Client: The site on my target, a DUF2845 domain-containing protein from Gammaproteobacteria, mixes arginines and lysines with polar loops and exposed strand backbone. How does a minibinder compete with water for such a surface?

Target sequence: MKTLPCLFAATLLLASTANANTFRCESKLVSVGDRTVEVQRKCGEPASRNFIGYSETTSGRQEMQVEEWVYGPNNGMYHYLRFVGGRLSEIDSQRN

Starting binder: SEEYKELLEELFEIYFDRAEKLAKRSPKEAIDYAKRVMEEFPEEAEVFAEVFAQELGEEMPEYEDEFREFYERVREELRNQ

In silico complex, binder last:
């Protein structure tokens, strides 16, 4: 395991390359790849659901429904869960 | 794999209660504790660090940057293997 690979990035670091892969809600864990029904069973009804649109699959012309669920606020924190084709694809946490 | 997630959920409940109490005294102490937990459970280290940073950053906004930076370093170290 390399312990010091990132020393060169101190000044202009776009270290926001990290993505959340797991979200803990109600002492339960949901992860990227989970189906909508599983997320709702574990985390309950989101504060809002928004249909974002469609995304193109890697094969091209097929369109997958994209939607976003919002959980929170919890102590000012909102959790945005993006679903592509009925599977959790991204978790983003932000304050107002 | 759902049985495995259920085990992790129980373990995380125990460890996050302790980590939260330590973080109220010092975020450095909570991070040191998290590292010890990760050494004990190396296969679960990344997910533990991820949820640790999420939970404690949410609870303690004044230390959110420290917890996020901790997780980002863990993730970078694992990526560079």

Consultant: Polar groups that give up water generally need new partners, so we can follow those pairings. All structures and outcomes here are computed predictions, and none is a laboratory measurement. Each trial makes swaps in the best binder so far, called the reference, and is judged against it.

Client: The first trial is L8M+E9W+E58Q. What do those residues touch, and what happens?

Consultant: Binder Leu8 rests on target Leu29, Glu9 meets target Lys28, Leu29 and Lys42, and Glu58 meets target Asn74, Asn75, Met77, His79 and Arg95. The variant ranks far worse and has no reliable placement. Losing Glu9's salt bridge may contribute, but the swaps cannot be separated.

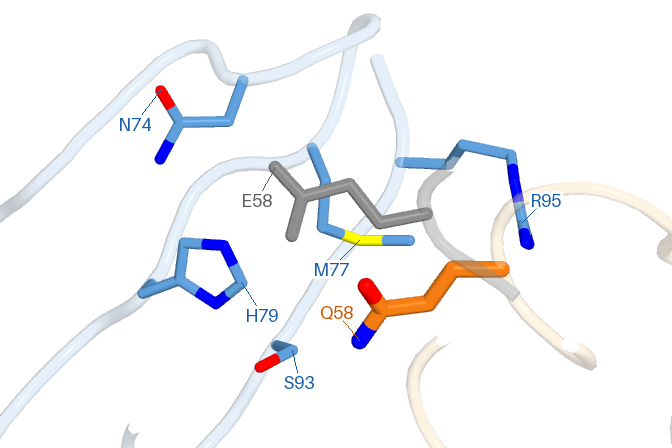
E58Q near target Met77, His79 and Arg95, with the old side chain gray, the new one orange and target residues blue. Throughout, dashed lines are the polar contacts of just the one model drawn; the text goes by what most predictions agree on, which may be fewer bonds.

Client: What about E72K? Binder Glu72, on helix 4, has no lasting contact with the target.

Consultant: Predicted binding is essentially unchanged, and the swap is not kept. Lysine finds no steady partner either, which probably explains why reversing the charge matters so little.

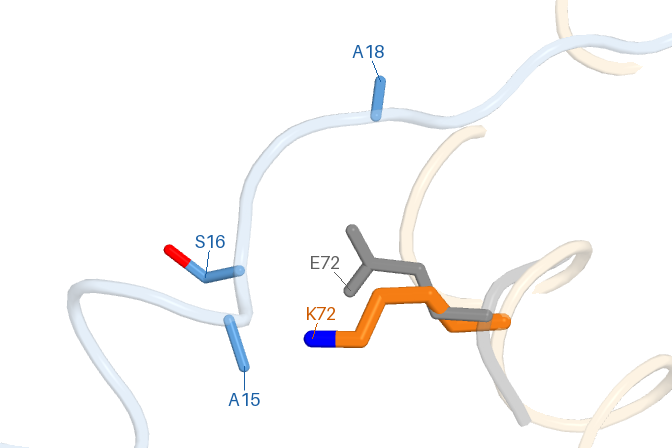
E72K with target Ala15, Ser16 and Ala18.

Client: In E2N+V51K, binder Glu2 starts out paired with target Lys42, and Val51 lies against target Thr22 and Arg24. How does it fare?

Consultant: Computed binding goes down sharply, leaving no trustworthy model of the complex. A lysine beside target Arg24 could be repelled, though removing Glu2's charge may also cost something.

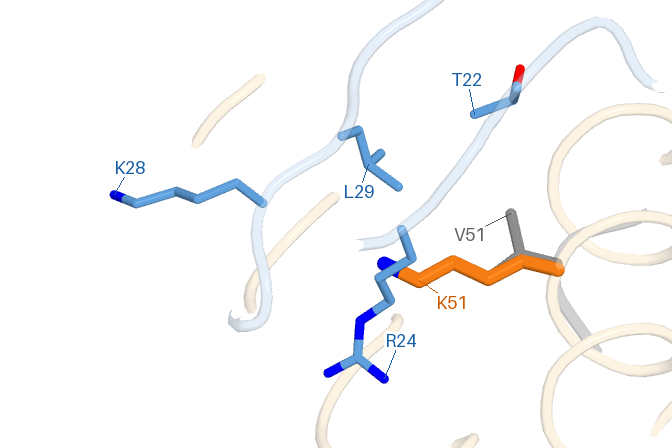
V51K overlaid on the earlier pose, near target Thr22, Arg24 and Leu29.

Client: And F16E+E50F? Binder Phe16 only grazes target Arg24, while Glu50 hydrogen-bonds to target Thr22 and the backbone of Asn21.

Consultant: It ranks far worse, and its contacts are too uncertain to read. Phenylalanine's side chain cannot replace those hydrogen bonds, a plausible cause that remains entangled with F16E.

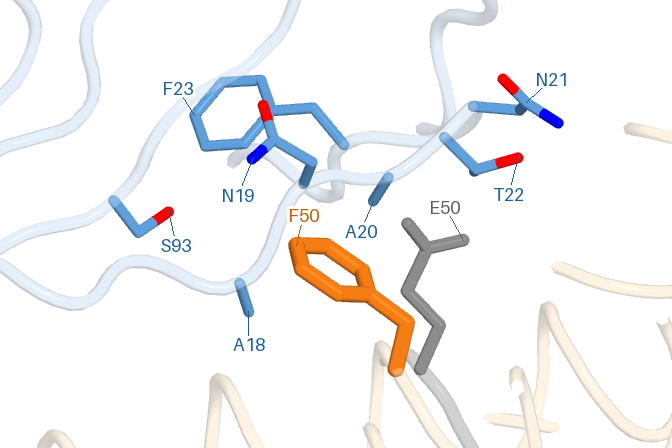
E50F beside target Ala20, Asn21 and Thr22.

Client: E64Y replaces a helix 4 glutamate that forms a salt bridge with target Arg95. What follows?

Consultant: Predicted binding is reduced. Tyrosine lies against target Met77 and Arg95, while binder helix 3 loses some contacts with target Thr22 and Asn74. Aromatic packing apparently does not repay the lost charge pair.

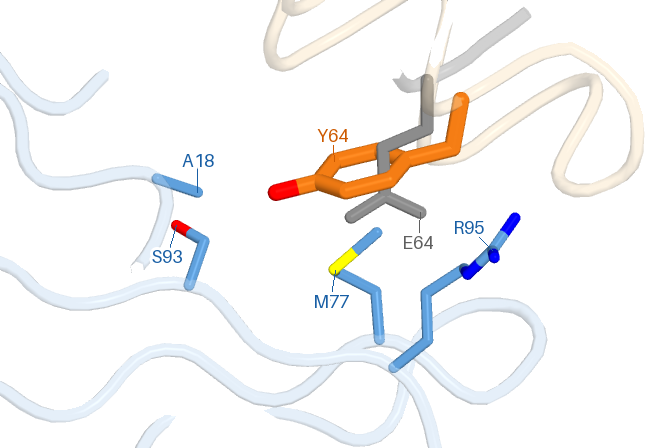
E64Y with target Met77 and Arg95.

Client: How about E59K+Q81L? Binder Glu59 bonds through its backbone to target Asn75, and Gln81, at the chain's end, has no steady target partner.

Consultant: This ranks better and becomes the reference. Lys59 keeps the backbone bond, and Leu81 stays out of the interface. Binder Lys5 and Val51 gain packing against target Leu29 as Phe12 loses it. Binder Glu9 also loses its salt bridge, and Glu50 its packing against target Asn21. These mixed changes do not clearly explain the gain.

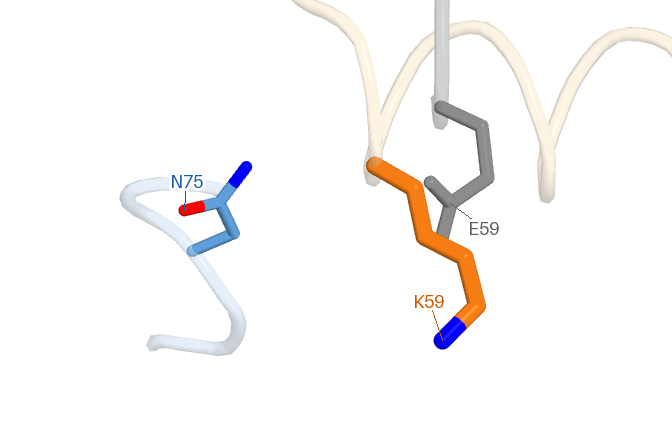
E59K beside target Asn75.

Client: Take L8Y+E9Y+E50H. Binder Leu8 and Glu9 both touch target Leu29, and Glu9 and Glu50 hydrogen-bond to the target's backbone. What is the prediction?

Consultant: The combination is predicted to weaken binding greatly, and no dependable pose emerges. The rings may crowd the target's strands or disrupt the bonds the glutamates make there.

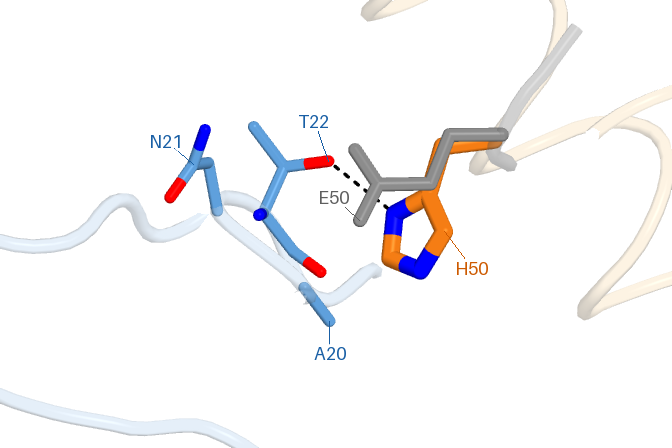
E50H near target Ala20, Asn21 and Thr22.

Client: What of E50Q+E58D? Binder Glu50 engages the backbone of target Asn21 and Thr22, and Glu58 hydrogen-bonds to target His79.

Consultant: Predicted binding is greatly reduced, with no convincing docked arrangement. Both swaps are chemically modest, but glutamine removes a charge and aspartate shortens the reach by one carbon. Either could matter where hydrogen bonds need precise geometry.

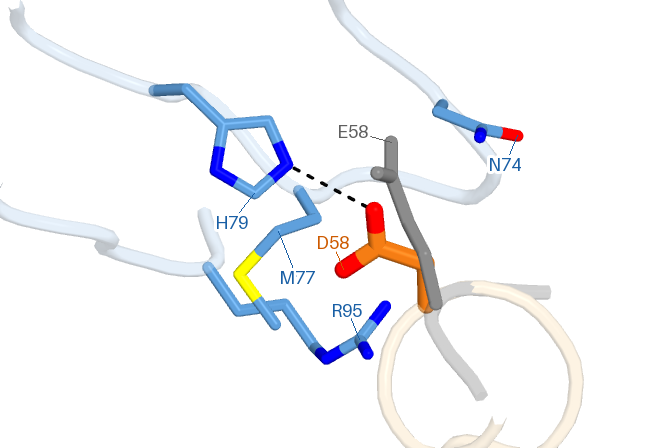
E58D among target Asn74, Met77, His79 and Arg95.

Client: E64G also changes the binder residue paired with target Arg95. How does it rank?

Consultant: It ranks worse. Gly64 makes no steady target contact, and binder Glu58 and Lys59 lose their backbone bonds to target Asn75. As with tyrosine, the missing salt bridge is a likely cause, and glycine may also loosen the helix.

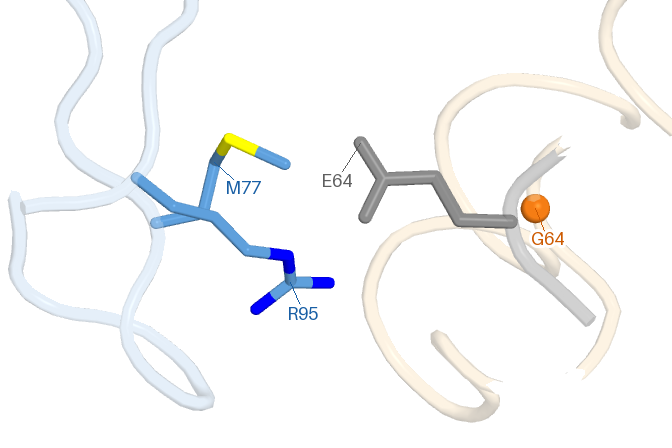
E64G with target Met77 and Arg95.

Client: F67Y+Y71K+L81Q changes two helix 4 residues and restores the original chain end. None of the outgoing residues steadily touches the target. What happens?

Consultant: Computed binding goes up, making this the reference. Binder Lys71 hydrogen-bonds to the backbone of target Asn19, while Tyr67 and Gln81 have no steady target partners. Binder Glu9 regains its salt bridge and Glu50 adds contacts with target Asn21 and Thr22, although binder Leu8, Gln54 and Lys59 give up contacts. Lysine's reach to the loop may help, but no trial isolates it.

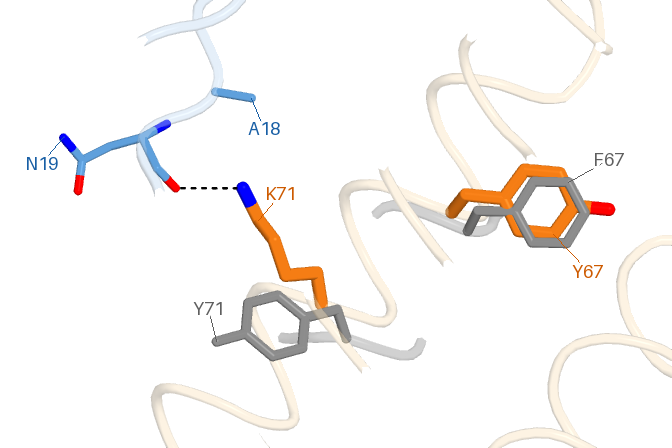
Y71K and F67Y near target Ala18 and Asn19.

Client: Next is V47R+E58R+R75H. Binder Val47 sits against target Thr22, Glu58 bonds to target His79 and Asn75, and Arg75 bonds to target Asn19. And the result?

Consultant: It ranks far worse and cannot be placed with confidence. The added arginines bring bulk and positive charge toward an already basic surface, which may be the trouble, though shortening residue 75 could contribute.

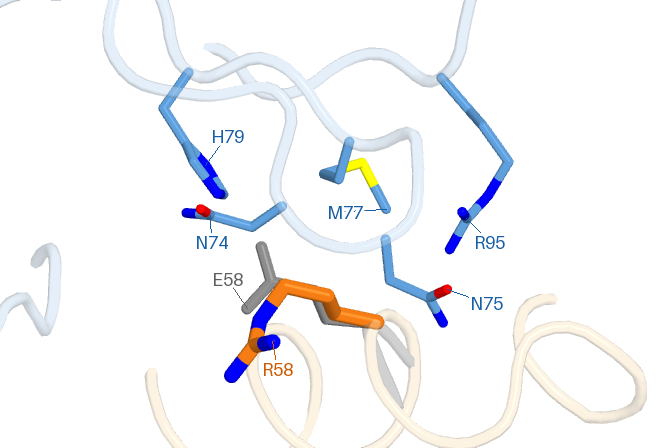
E58R overlaid on the earlier pose, near target Met77, His79 and Arg95.

Client: What does E20S do? Binder Glu20, on helix 1, makes no persistent target contact.

Consultant: Computed binding goes down a long way. Serine makes none either, and binder Gln54 stops packing against target Arg24. The contacts do not explain so large a drop. Serine's lower preference for helices is one possibility.

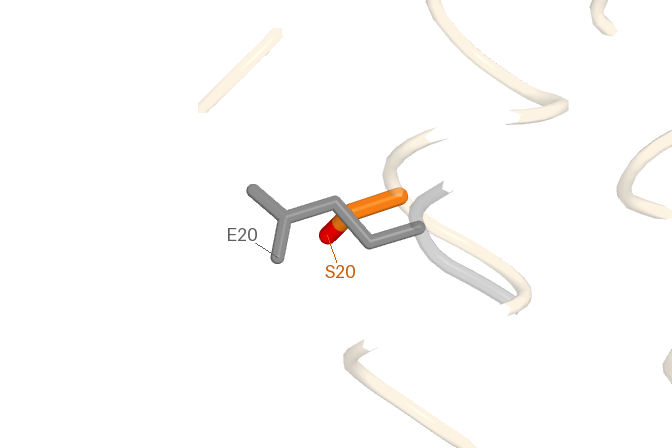
E20S, with no target residue near enough to draw.

Client: Consider K5L+E46D+E64D. Binder Lys5 touches target Leu29 and pairs with target Asp34, close to Lys42. Binder Glu46 brushes target Asn21, and Glu64 pairs with target Arg95.

Consultant: This variant ranks far worse. Leu5 keeps only the Leu29 packing, Asp46 has no steady contact, and Asp64 retains its salt bridge. Binder Glu2 loses its pairing with target Lys42, and Lys71 its bond to target Asn19. The lost helix 1 charge pairs may be responsible. Keeping an acid at position 64 does not rescue the combination.

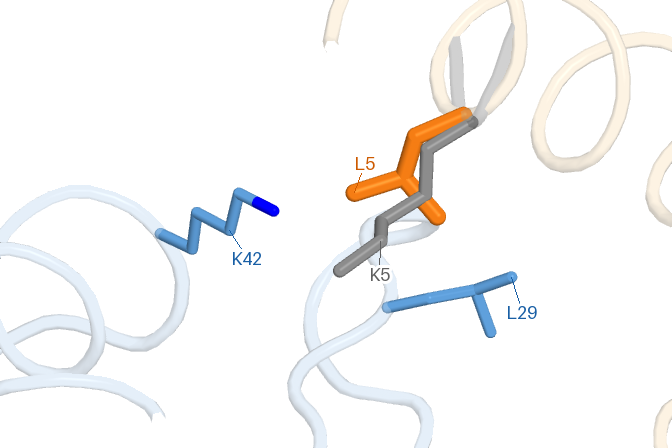
K5L near target Leu29 and Lys42, with the old binder overlaid on the new pose.

Client: And E13L+E64N? These binder glutamates form salt bridges with target Arg24 and Arg95, respectively.

Consultant: Predicted binding is much reduced. Leu13 settles against target Ser27, and Asn64 has no lasting contact. Removing an acidic partner from each arginine probably hurts, in line with the single swaps at position 64, but E13L's share is unknown.

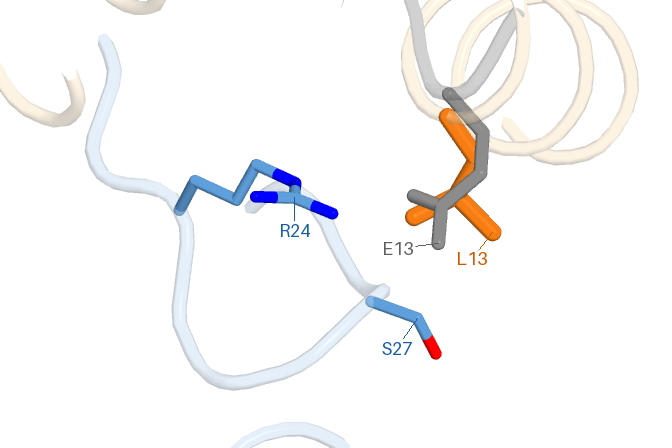
E13L beside target Arg24 and Ser27.

Client: How does E9Y+E13N+V47H compare? Binder Glu9 bonds to target Leu29 and Lys42, Glu13 pairs with target Arg24, and Val47 touches target Thr22.

Consultant: It ranks far worse, with no credible pose to inspect. Helix 1 loses acids that face positive residues, a reasonable explanation, although histidine might also fit poorly in valine's place.

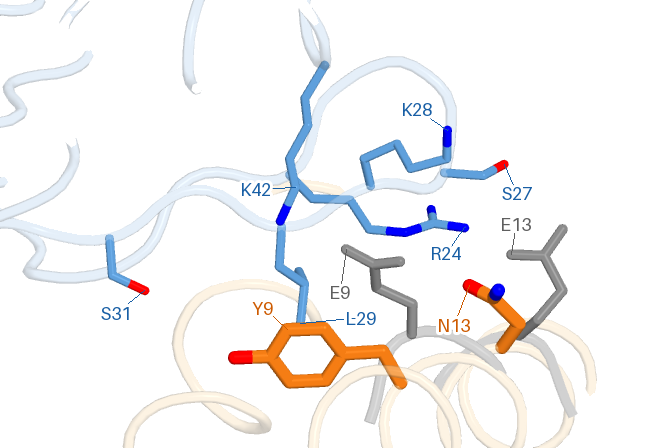
E9Y and E13N overlaid on the earlier pose, near target Arg24, Leu29 and Lys42.

Client: What about F16L? In the reference, binder Phe16 on helix 1 has no steady target contact.

Consultant: The swap is predicted to strengthen binding and is carried forward. Leu16 lies against target Arg24, and binder Phe12 trades its contact with that arginine for target Leu29. The smaller, branched side chain probably fits better along arginine's hydrocarbon stem, leaving the charged tip available for salt bridges.

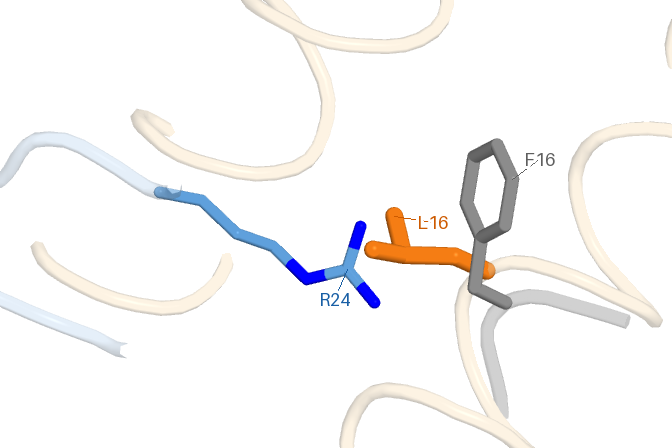
F16L beside target Arg24.

Client: In E55K+R75V, binder Glu55 starts in a salt bridge with target Arg24, and Arg75 hydrogen-bonds to target Asn19. Where does that lead?

Consultant: Computed binding goes down steeply. Neither new residue holds a target contact, the binder shifts, and contacts with target Ser27, Leu29 and Arg95 are lost elsewhere. Reversing the charge beside Arg24 and releasing the Asn19 loop could both contribute.

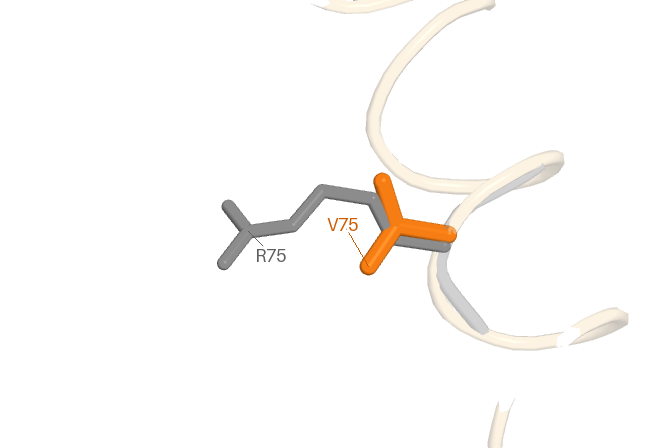
R75V, with the old binder overlaid on the new pose and no target residue near enough to draw.

Client: Which design ranks best overall?

Consultant: The one carrying F16L+E59K+F67Y+Y71K, with Gln81 restored. It ranks far better than the start, and its interface is predicted with confidence.

Final binder: SEEYKELLEELFEIYLDRAEKLAKRSPKEAIDYAKRVMEEFPEEAEVFAEVFAQELGEKMPEYEDEYREFKERVREELRNQ

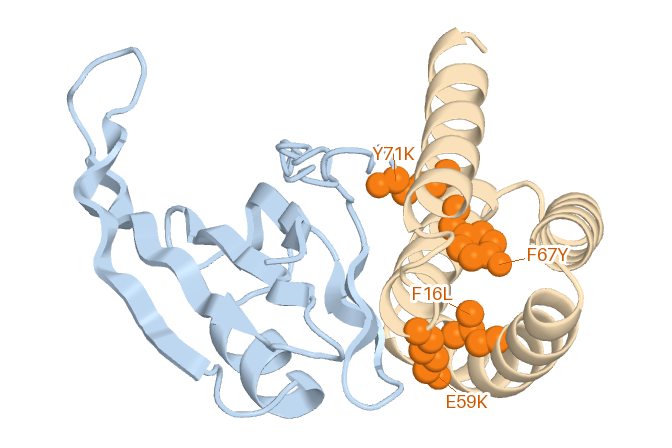
The final complex, with the target pale blue, the binder pale orange and side chains that differ from the start as orange spheres.

Client: So what does this target want from a binder?

Consultant: The predictions favor acids facing its positive residues: binder Glu2 and Glu9 at target Lys42, Glu13 and Glu55 at target Arg24, and Glu64 at target Arg95. They also favor keeping binder Glu50 against the backbone of target Asn21 and Thr22, and Glu58 within reach of target His79. Of these, only Glu64 is tested alone.

Positive binder residues suit particular spots, with Lys5 beside target Asp34, and Lys71 and Arg75 donating hydrogen bonds to target Asn19. Nonpolar packing comes from binder Phe12 on target Leu29, Val47 on target Thr22, and Val51 and Leu16 on target Arg24, with leucine preferred over phenylalanine at position 16.

The predictions argue against replacing the interface glutamates with rings or positive side chains, and against large polar residues in place of the valines, though most of that evidence comes from combined swaps. They also favor keeping binder Glu20 over serine, even though it makes no steady target contact.